# Binder mutations at the surface of a Sulfitobacter nucleotidyltransferase domain

The target is a nucleotidyltransferase domain-containing protein from Sulfitobacter litoralis: MRDKPQKTKRIDLPSEVKDLVQLCKSEMQAVEVWLFGSRARGDHRPDSDYDLLAVVPDDAPEGIDTPMAAFELRRRSKAHADLLTGRMSEVVNACDVPDTLSYIVAHEGIRIDS

The starting design is a 78-residue minibinder: SEKEKVLARLLRMQNRYVRMTKNPVLKKELEKRGIKIESLEDLEELYKIAKEKLEKGEISKKVYENVEFFLKKFKELQ

Predicted starting complex, target first:
Amino acid sequence: MRDKPQKTKRIDLPSEVKDLVQLCKSEMQAVEVWLFGSRARGDHRPDSDYDLLAVVPDDAPEGIDTPMAAFELRRRSKAHADLLTGRMSEVVNACDVPDTLSYIVAHEGIRIDS
Amino acid sequence: SEKEKVLARLLRMQNRYVRMTKNPVLKKELEKRGIKIESLEDLEELYKIAKEKLEKGEISKKVYENVEFFLKKFKELQ
Repeated sequence: MRDKPQKTKRIDLPSEVKDLVQLCKSEMQAVEVWLFGSRARGDHRPDSDYDLLAVVPDDAPEGIDTPMAAFELRRRSKAHADLLTGRMSEVVNACDVPDTLSYIVAHEGIRIDS
Repeated sequence: SEKEKVLARLLRMQNRYVRMTKNPVLKKELEKRGIKIESLEDLEELYKIAKEKLEKGEISKKVYENVEFFLKKFKELQ
């Protein structure tokens, strides 16, 4: 296992994105929520989406982390965001595999859940 | 338009979902065929691939249903 220091940067998040993070924790049982993409790298445009990954425990109930569930939470929050989900073991097992989203989050991601 | 933004979001989510999940069967098949998931036609082709692979036991029902969700939602909102 490669240990990387995880730094929590201070990022001013829109209230809608903060609301979405809270929905991920309360309704999906997310244990981590990560920001990635241009907003995490700092090379975004002012109207860029917030790219989010919600990480869920492997034993969380079936159905709470589906693409449909993620689409609905984003819609309810009205956040200008793309929300994706993954189970903890799936995310960890792919974080060293180039060309995966887990790899991207592991190398540029910023943890934004409180 | 808002409609176009939602449709574009579905295409991006499907592409990222395929890349993120540990399902090399679909990822390899898309690469083999040069499909970049940029249109309804790409979603339809991915769906056909997923149905074929499910019938052969090469992907799970969960993976197939996720592919099906994106196609159905895209058609619903178009």

The binder's first and fourth helices cover a nonpolar target patch formed by P67, M68, F71 and L84, bordered by the acidic D49, D51 and D82. Nothing here was made or tested; all structures and binding effects are predictions. Each design mutates the running best, initially the starting binder, and is compared with it.

## 1. V6E/T21E

Binder V6, in helix 1, packs against target F71, while loop residue T21 has no stable contact. The design is predicted to bind better and becomes the running best. E6 forms a salt bridge with target R74 and E21 stays free, so the new charge pair is the likelier cause.

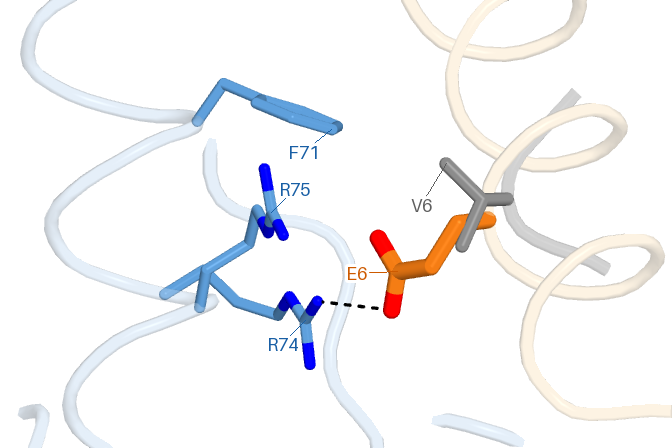
V6E near target F71, R74 and R75, with the old side chain gray, the new one orange and target residues blue. The close-ups each come from a single predicted structure, whose polar contacts are dashed; the text counts only contacts that most of the models share.

## 2. R9A/K22N

Binder R9, in helix 1, pairs with target D49 and D82, lies against R74 and hydrogen-bonds to the A81 backbone. Loop residue K22 rests on target N93. Predicted binding is greatly reduced. A9 reaches nothing and N22 only grazes the target; losing the arginine's network probably matters most.

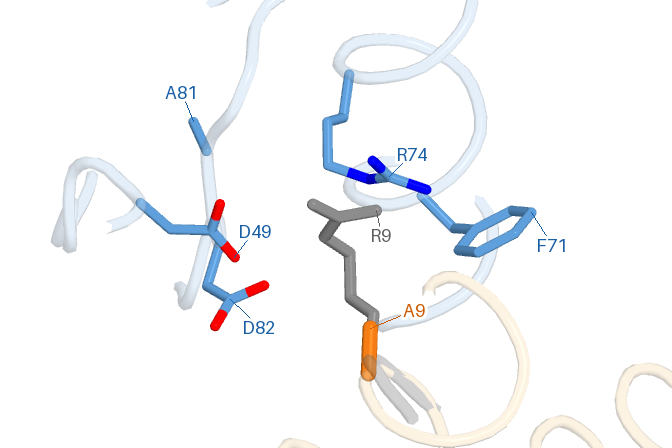
R9A with target D49, R74, A81 and D82.

## 3. R12L/F69M

Binder R12, in helix 1, forms salt bridges with target D49 and D82, and F69, in helix 4, covers target P67, M68 and F71. This design comes out far behind in the prediction. No reliable pose emerges, so the loss of either the charge or the ring could be responsible.

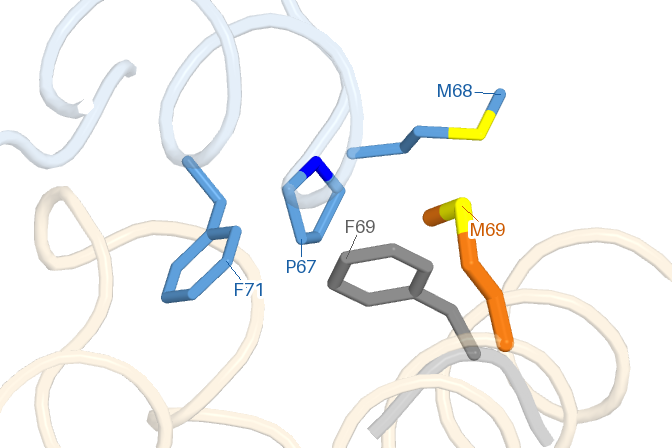
F69M, overlaid on the earlier pose, with target P67, M68 and F71.

## 4. K22A/F69W

Binder K22 lies against target N93, and F69 against P67, M68 and F71. Predicted binding is greatly improved, and the design becomes the running best. A22 has no lasting contact, while W69 keeps the phenylalanine's partners, and binder R16 now meets target F36. The larger indole ring plausibly covers the nonpolar patch more fully, though K22A may contribute.

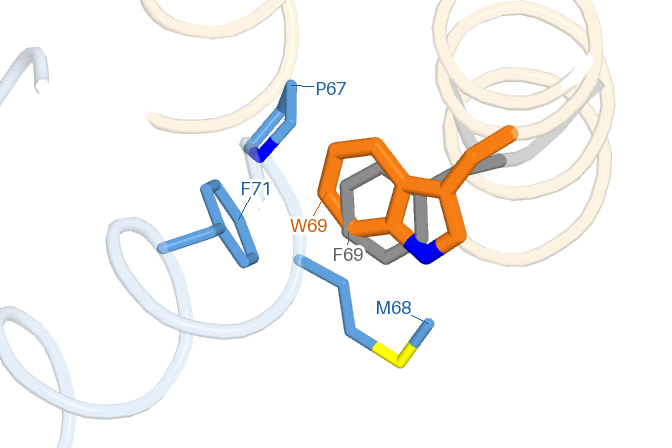
F69W with target P67, M68 and F71.

## 5. Q14V/R19E

In binder helix 1, Q14 has no regular partner and R19 brushes target D99, T100, L101 and I104. The design is predicted to bind worse. Neither new residue engages the target, and binder Y17 loses its hydrogen bonding to target T85. A glutamate near target D99 may be repelled.

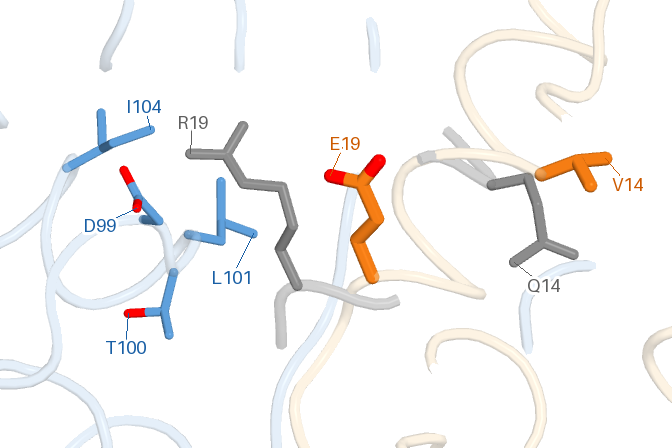
R19E and Q14V, with target D99, T100, L101 and I104.

## 6. R9I/Y17H

Binder R9 pairs with target D49 and D82. Y17, further along helix 1, packs on target P67 and L84 and hydrogen-bonds to T85. The prediction puts this design far behind. I9 touches only target R74, and H17 only P67. Both positions give up polar interactions, and either loss could explain the drop.

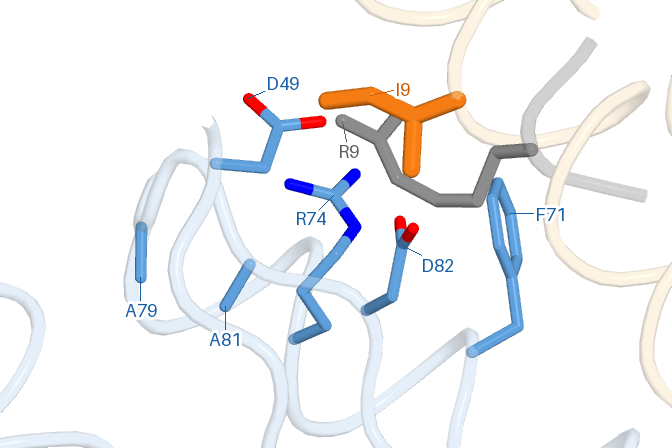
R9I with target D49, R74, A81 and D82.

## 7. R16T/K73L

Binder R16, in helix 1, pairs with target D51 and D82 and lies against F36 and L84. K73, in helix 4, rests on target F71 and pairs with E72, close to the like-charged R75. Predicted binding is sharply reduced. T16 keeps only target L84, and L73 turns to P67 and M68. The original residues probably suit this surface because they combine long carbon chains with positive tips.

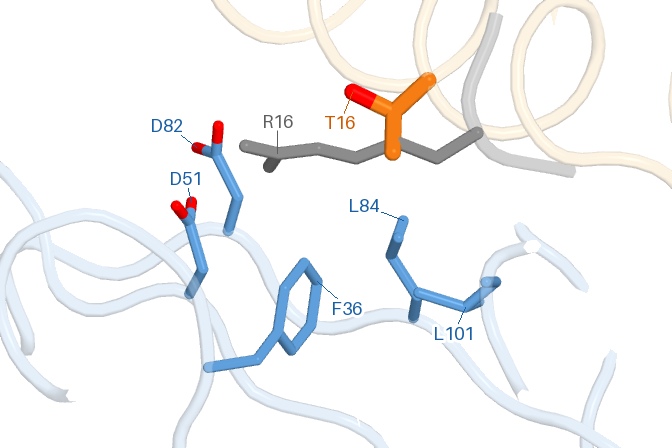
R16T with target F36, D51, D82 and L84.

## 8. R9K/R19Q

Binder R9 bridges target D49 and D82, and R19 skims the region around target D99. The design comes out behind in the prediction. K9 keeps the salt bridges but stops packing on D82, and Q19 remains peripheral. Lysine may imperfectly replace arginine's flat guanidinium group, although the lost charge at position 19 could also matter.

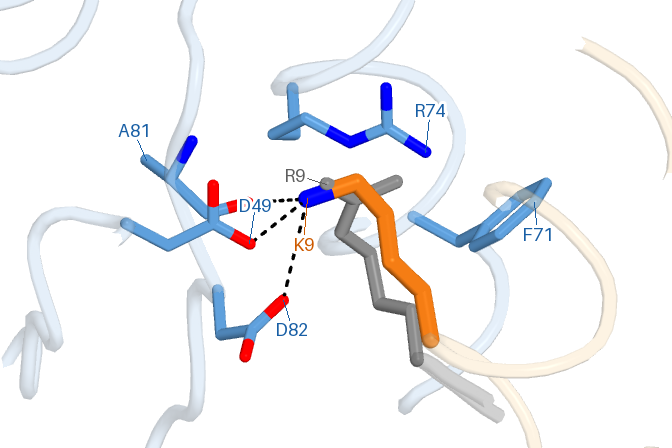
R9K with target D49, R74, A81 and D82.

## 9. E31T/W69Y

Binder E31, in helix 2, sits near the like-charged target D99, while W69 covers target P67, M68 and F71. This pair is predicted to bind much worse. T31 makes no contact. Y69 hydrogen-bonds to target E72 but leaves P67, suggesting that the hydroxyl draws the ring away from part of the nonpolar patch.

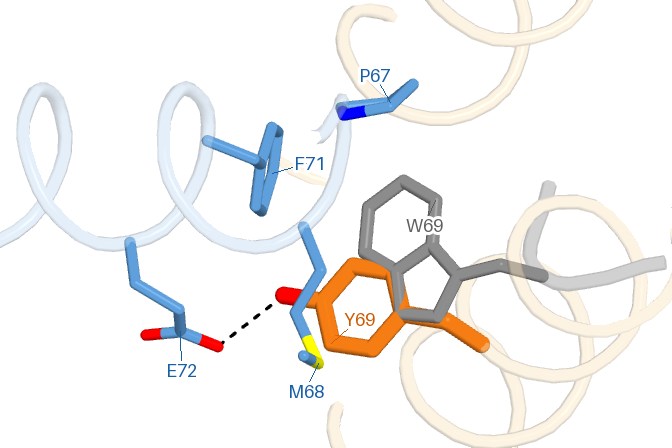
W69Y with target P67, M68, F71 and E72.

## 10. E6V/W69L

Binder E6 pairs with target R74, and W69 spans target P67, M68 and F71. Predicted binding is much reduced. V6 hardly reaches the target, and L69 retains only M68. Leucine appears too small to span the patch, and the missing salt bridge probably adds to the cost.

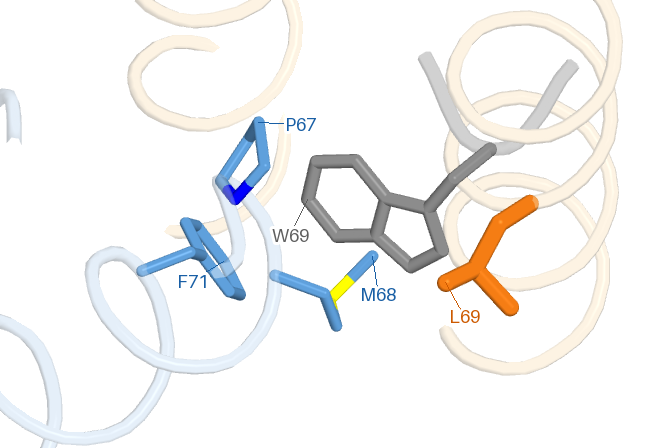
W69L with target P67, M68 and F71.

## 11. N66V/K73I

In binder helix 4, N66 touches target P67, and K73 contacts target F71 and E72. The design is predicted to bind worse. The binder shifts: V66 adds target M68, but I73 merely grazes R75, and binder R9 loses target D82 and A81. The extra nonpolar contact seems not to repay these losses.

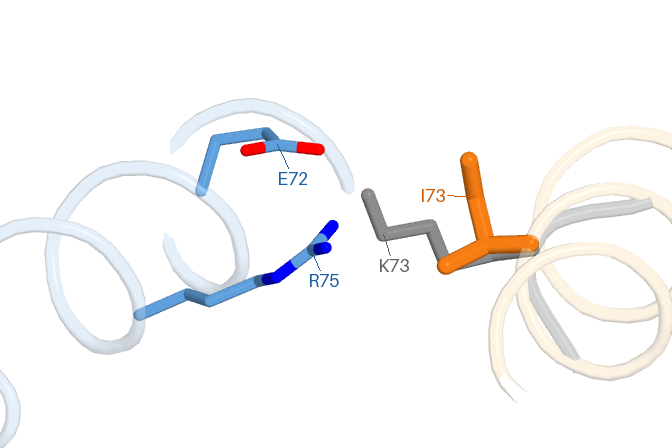
K73I with target E72 and R75, the old binder overlaid on the new pose.

## 12. M20V/W69T

Binder M20, in the loop after helix 1, packs against target L101, and W69 against P67, M68 and F71. The design falls far behind in the prediction. Its pose is too uncertain to interpret, though both mutations shrink side chains that covered nonpolar surface.

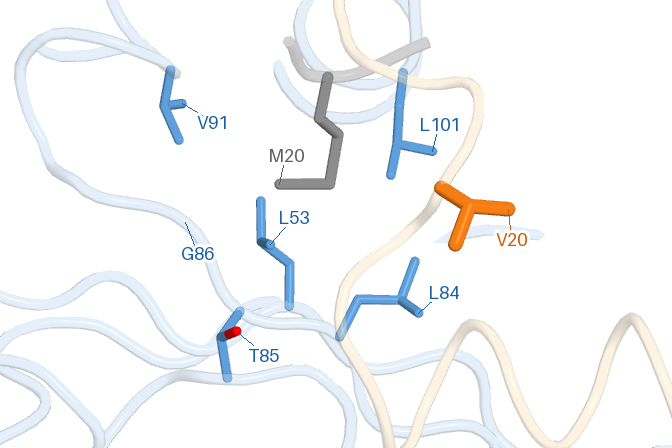
M20V, overlaid on the earlier pose, with target L84, T85 and L101.

## 13. L7R/E68K

Neither binder L7, in helix 1, nor E68, in helix 4, has a persistent target contact. Predicted binding is improved, making this the running best. R7 and K68 also stay clear of the target, though binder E6 and R9 now pack on target F71. Direct contacts do not explain the gain; added positive charge may suit the site's acidic residues.

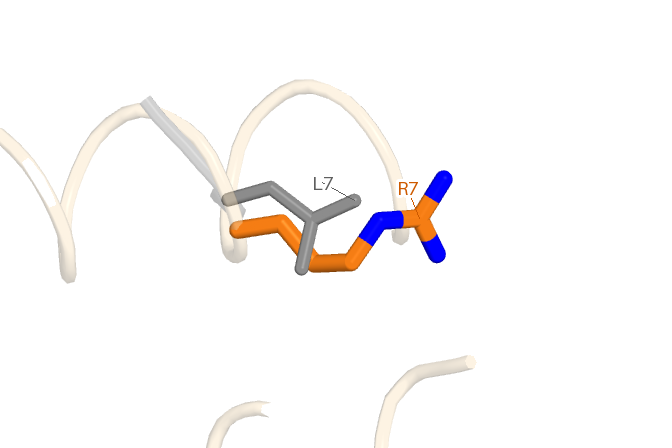
L7R, with no target residue close enough to draw.

## 14. R19M/K73E

In the running best, binder R19 packs on target T100 and hydrogen-bonds to the backbone at D99 and L101, while K73 contacts target F71 and E72. The design is predicted to bind far worse. In a shifted pose, M19 scarcely reaches D99, and E73 pairs with target R75 instead of the lysine's partners. The charge reversal may pull the binder out of place.

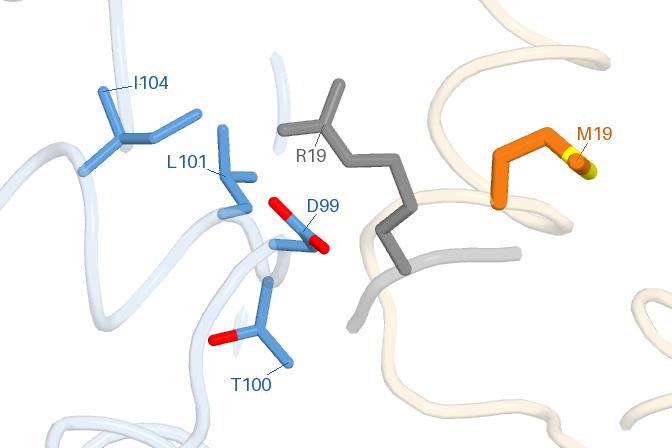
R19M with target D99, T100, L101 and I104.

## 15. N66D/K73E

Binder N66 lies on target P67, and K73 on target F71 beside E72. Predicted binding is again greatly reduced. The binder moves, and neither new residue holds a contact. Carboxylates probably fit poorly against a nonpolar patch flanked by target D65 and E72.

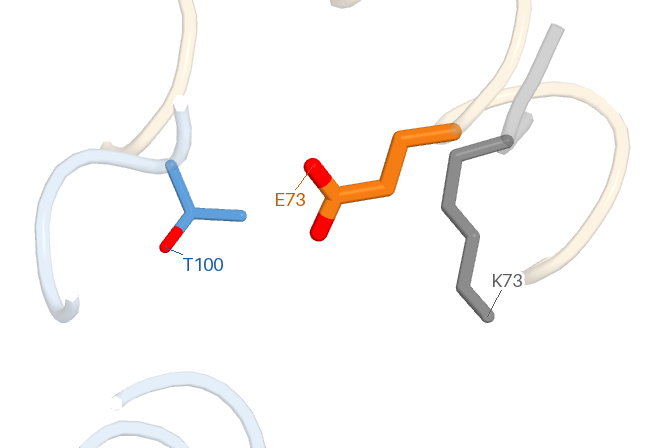
K73E with target T100, the old binder overlaid on the new pose.

## 16. R19M/K48E

Binder R19 runs along target D99, T100 and L101, whereas K48, in helix 3, has no stable contact. Predicted binding is essentially unchanged, and the running best stands. M19 packs on T100 and L101 and keeps the backbone-to-backbone hydrogen bond with L101; E48 stays free. Methionine thus seems tolerated, which points to K73E as the main problem in design 14.

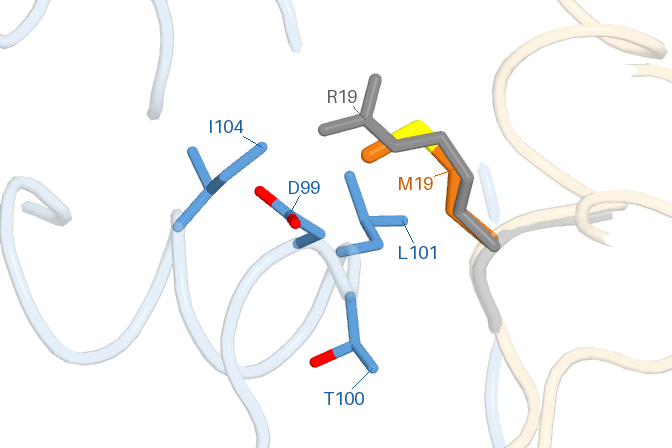
R19M with target D99, T100, L101 and I104.

## 17. Y17W/N66D

Binder Y17 contacts target P67, L84 and T85, and N66 also touches P67. The prediction leaves this design far behind. No dependable pose is found, so the bulkier ring and the added charge cannot be judged separately.

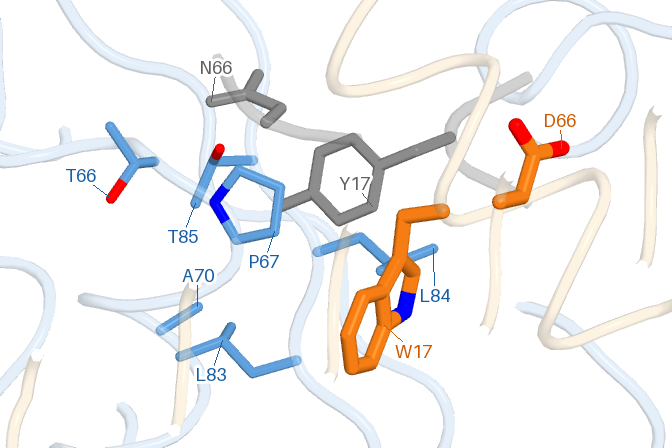
Y17W and N66D with target P67, L84 and T85.

## 18. Y17W/R19M

Binder Y17 hydrogen-bonds to target T85 and packs on P67 and L84, while R19 follows the target's D99 loop. The design is predicted to bind much worse. W17 keeps only P67, and M19 only its backbone bond to target L101. Since R19M appears tolerated in design 16, the likelier cause is tryptophan's failure to reproduce tyrosine's fit and hydrogen bonding.

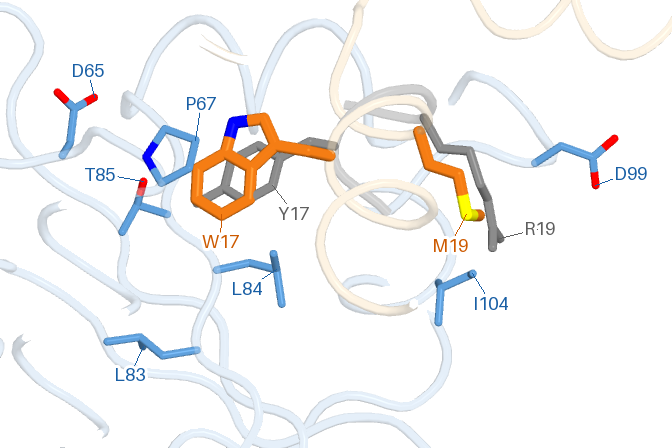
Y17W and R19M with target P67, L84, T85 and D99.

## 19. L10I/M13Y

In binder helix 1, L10 packs on target F71, and M13 on F71 and L84. Predicted binding is greatly reduced. Both new residues keep those partners, and Y13 adds a hydrogen bond to the target L83 backbone, but binder R19 loses its bonds to target D99 and L101. The rigid ring may unsettle the helix, although the contacts give no clear explanation.

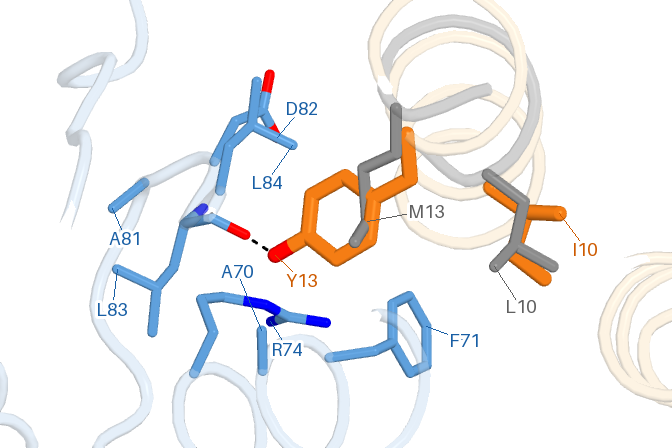
M13Y and L10I with target F71, L83 and L84.

## What the target favors

Design 13 is the best overall, carrying V6E/L7R/T21E/K22A/E68K/F69W: SEKEKERARLLRMQNRYVRMEANPVLKKELEKRGIKIESLEDLEELYKIAKEKLEKGEISKKVYENVKWFLKKFKELQ

It has a confidently modelled interface and is predicted to bind far better than the starting design.

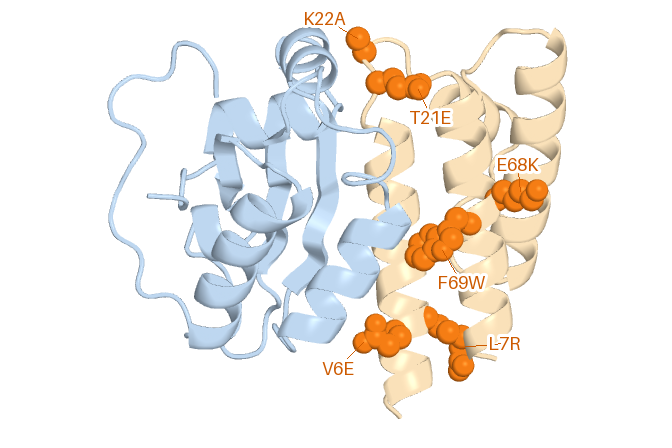
The final complex, with the target pale blue, the binder pale orange and the mutated side chains as orange spheres.

Because mutations come in pairs, individual preferences remain inferences. The predictions favor arginines at binder positions 9, 12 and 16, facing target D49, D51 and D82, and glutamate at 6, opposite target R74. Over the nonpolar patch they favor tryptophan at 69, supported by leucine at 10 and methionine at 13. Tyrosine at 17 combines packing with hydrogen bonding to target T85, and lysine at 73 links target F71 and E72. At the edge near target L101, methionine at 20 supplies packing, and position 19 appears to accept arginine or methionine.

The predictions disfavor removing the positive charges that face the aspartates, placing methionine, tyrosine, leucine or threonine at 69, exchanging Y17 for histidine or tryptophan, and putting acidic or branched nonpolar residues at 73. A new hydrogen bond or salt bridge appears to offer little when it displaces contacts that already fit.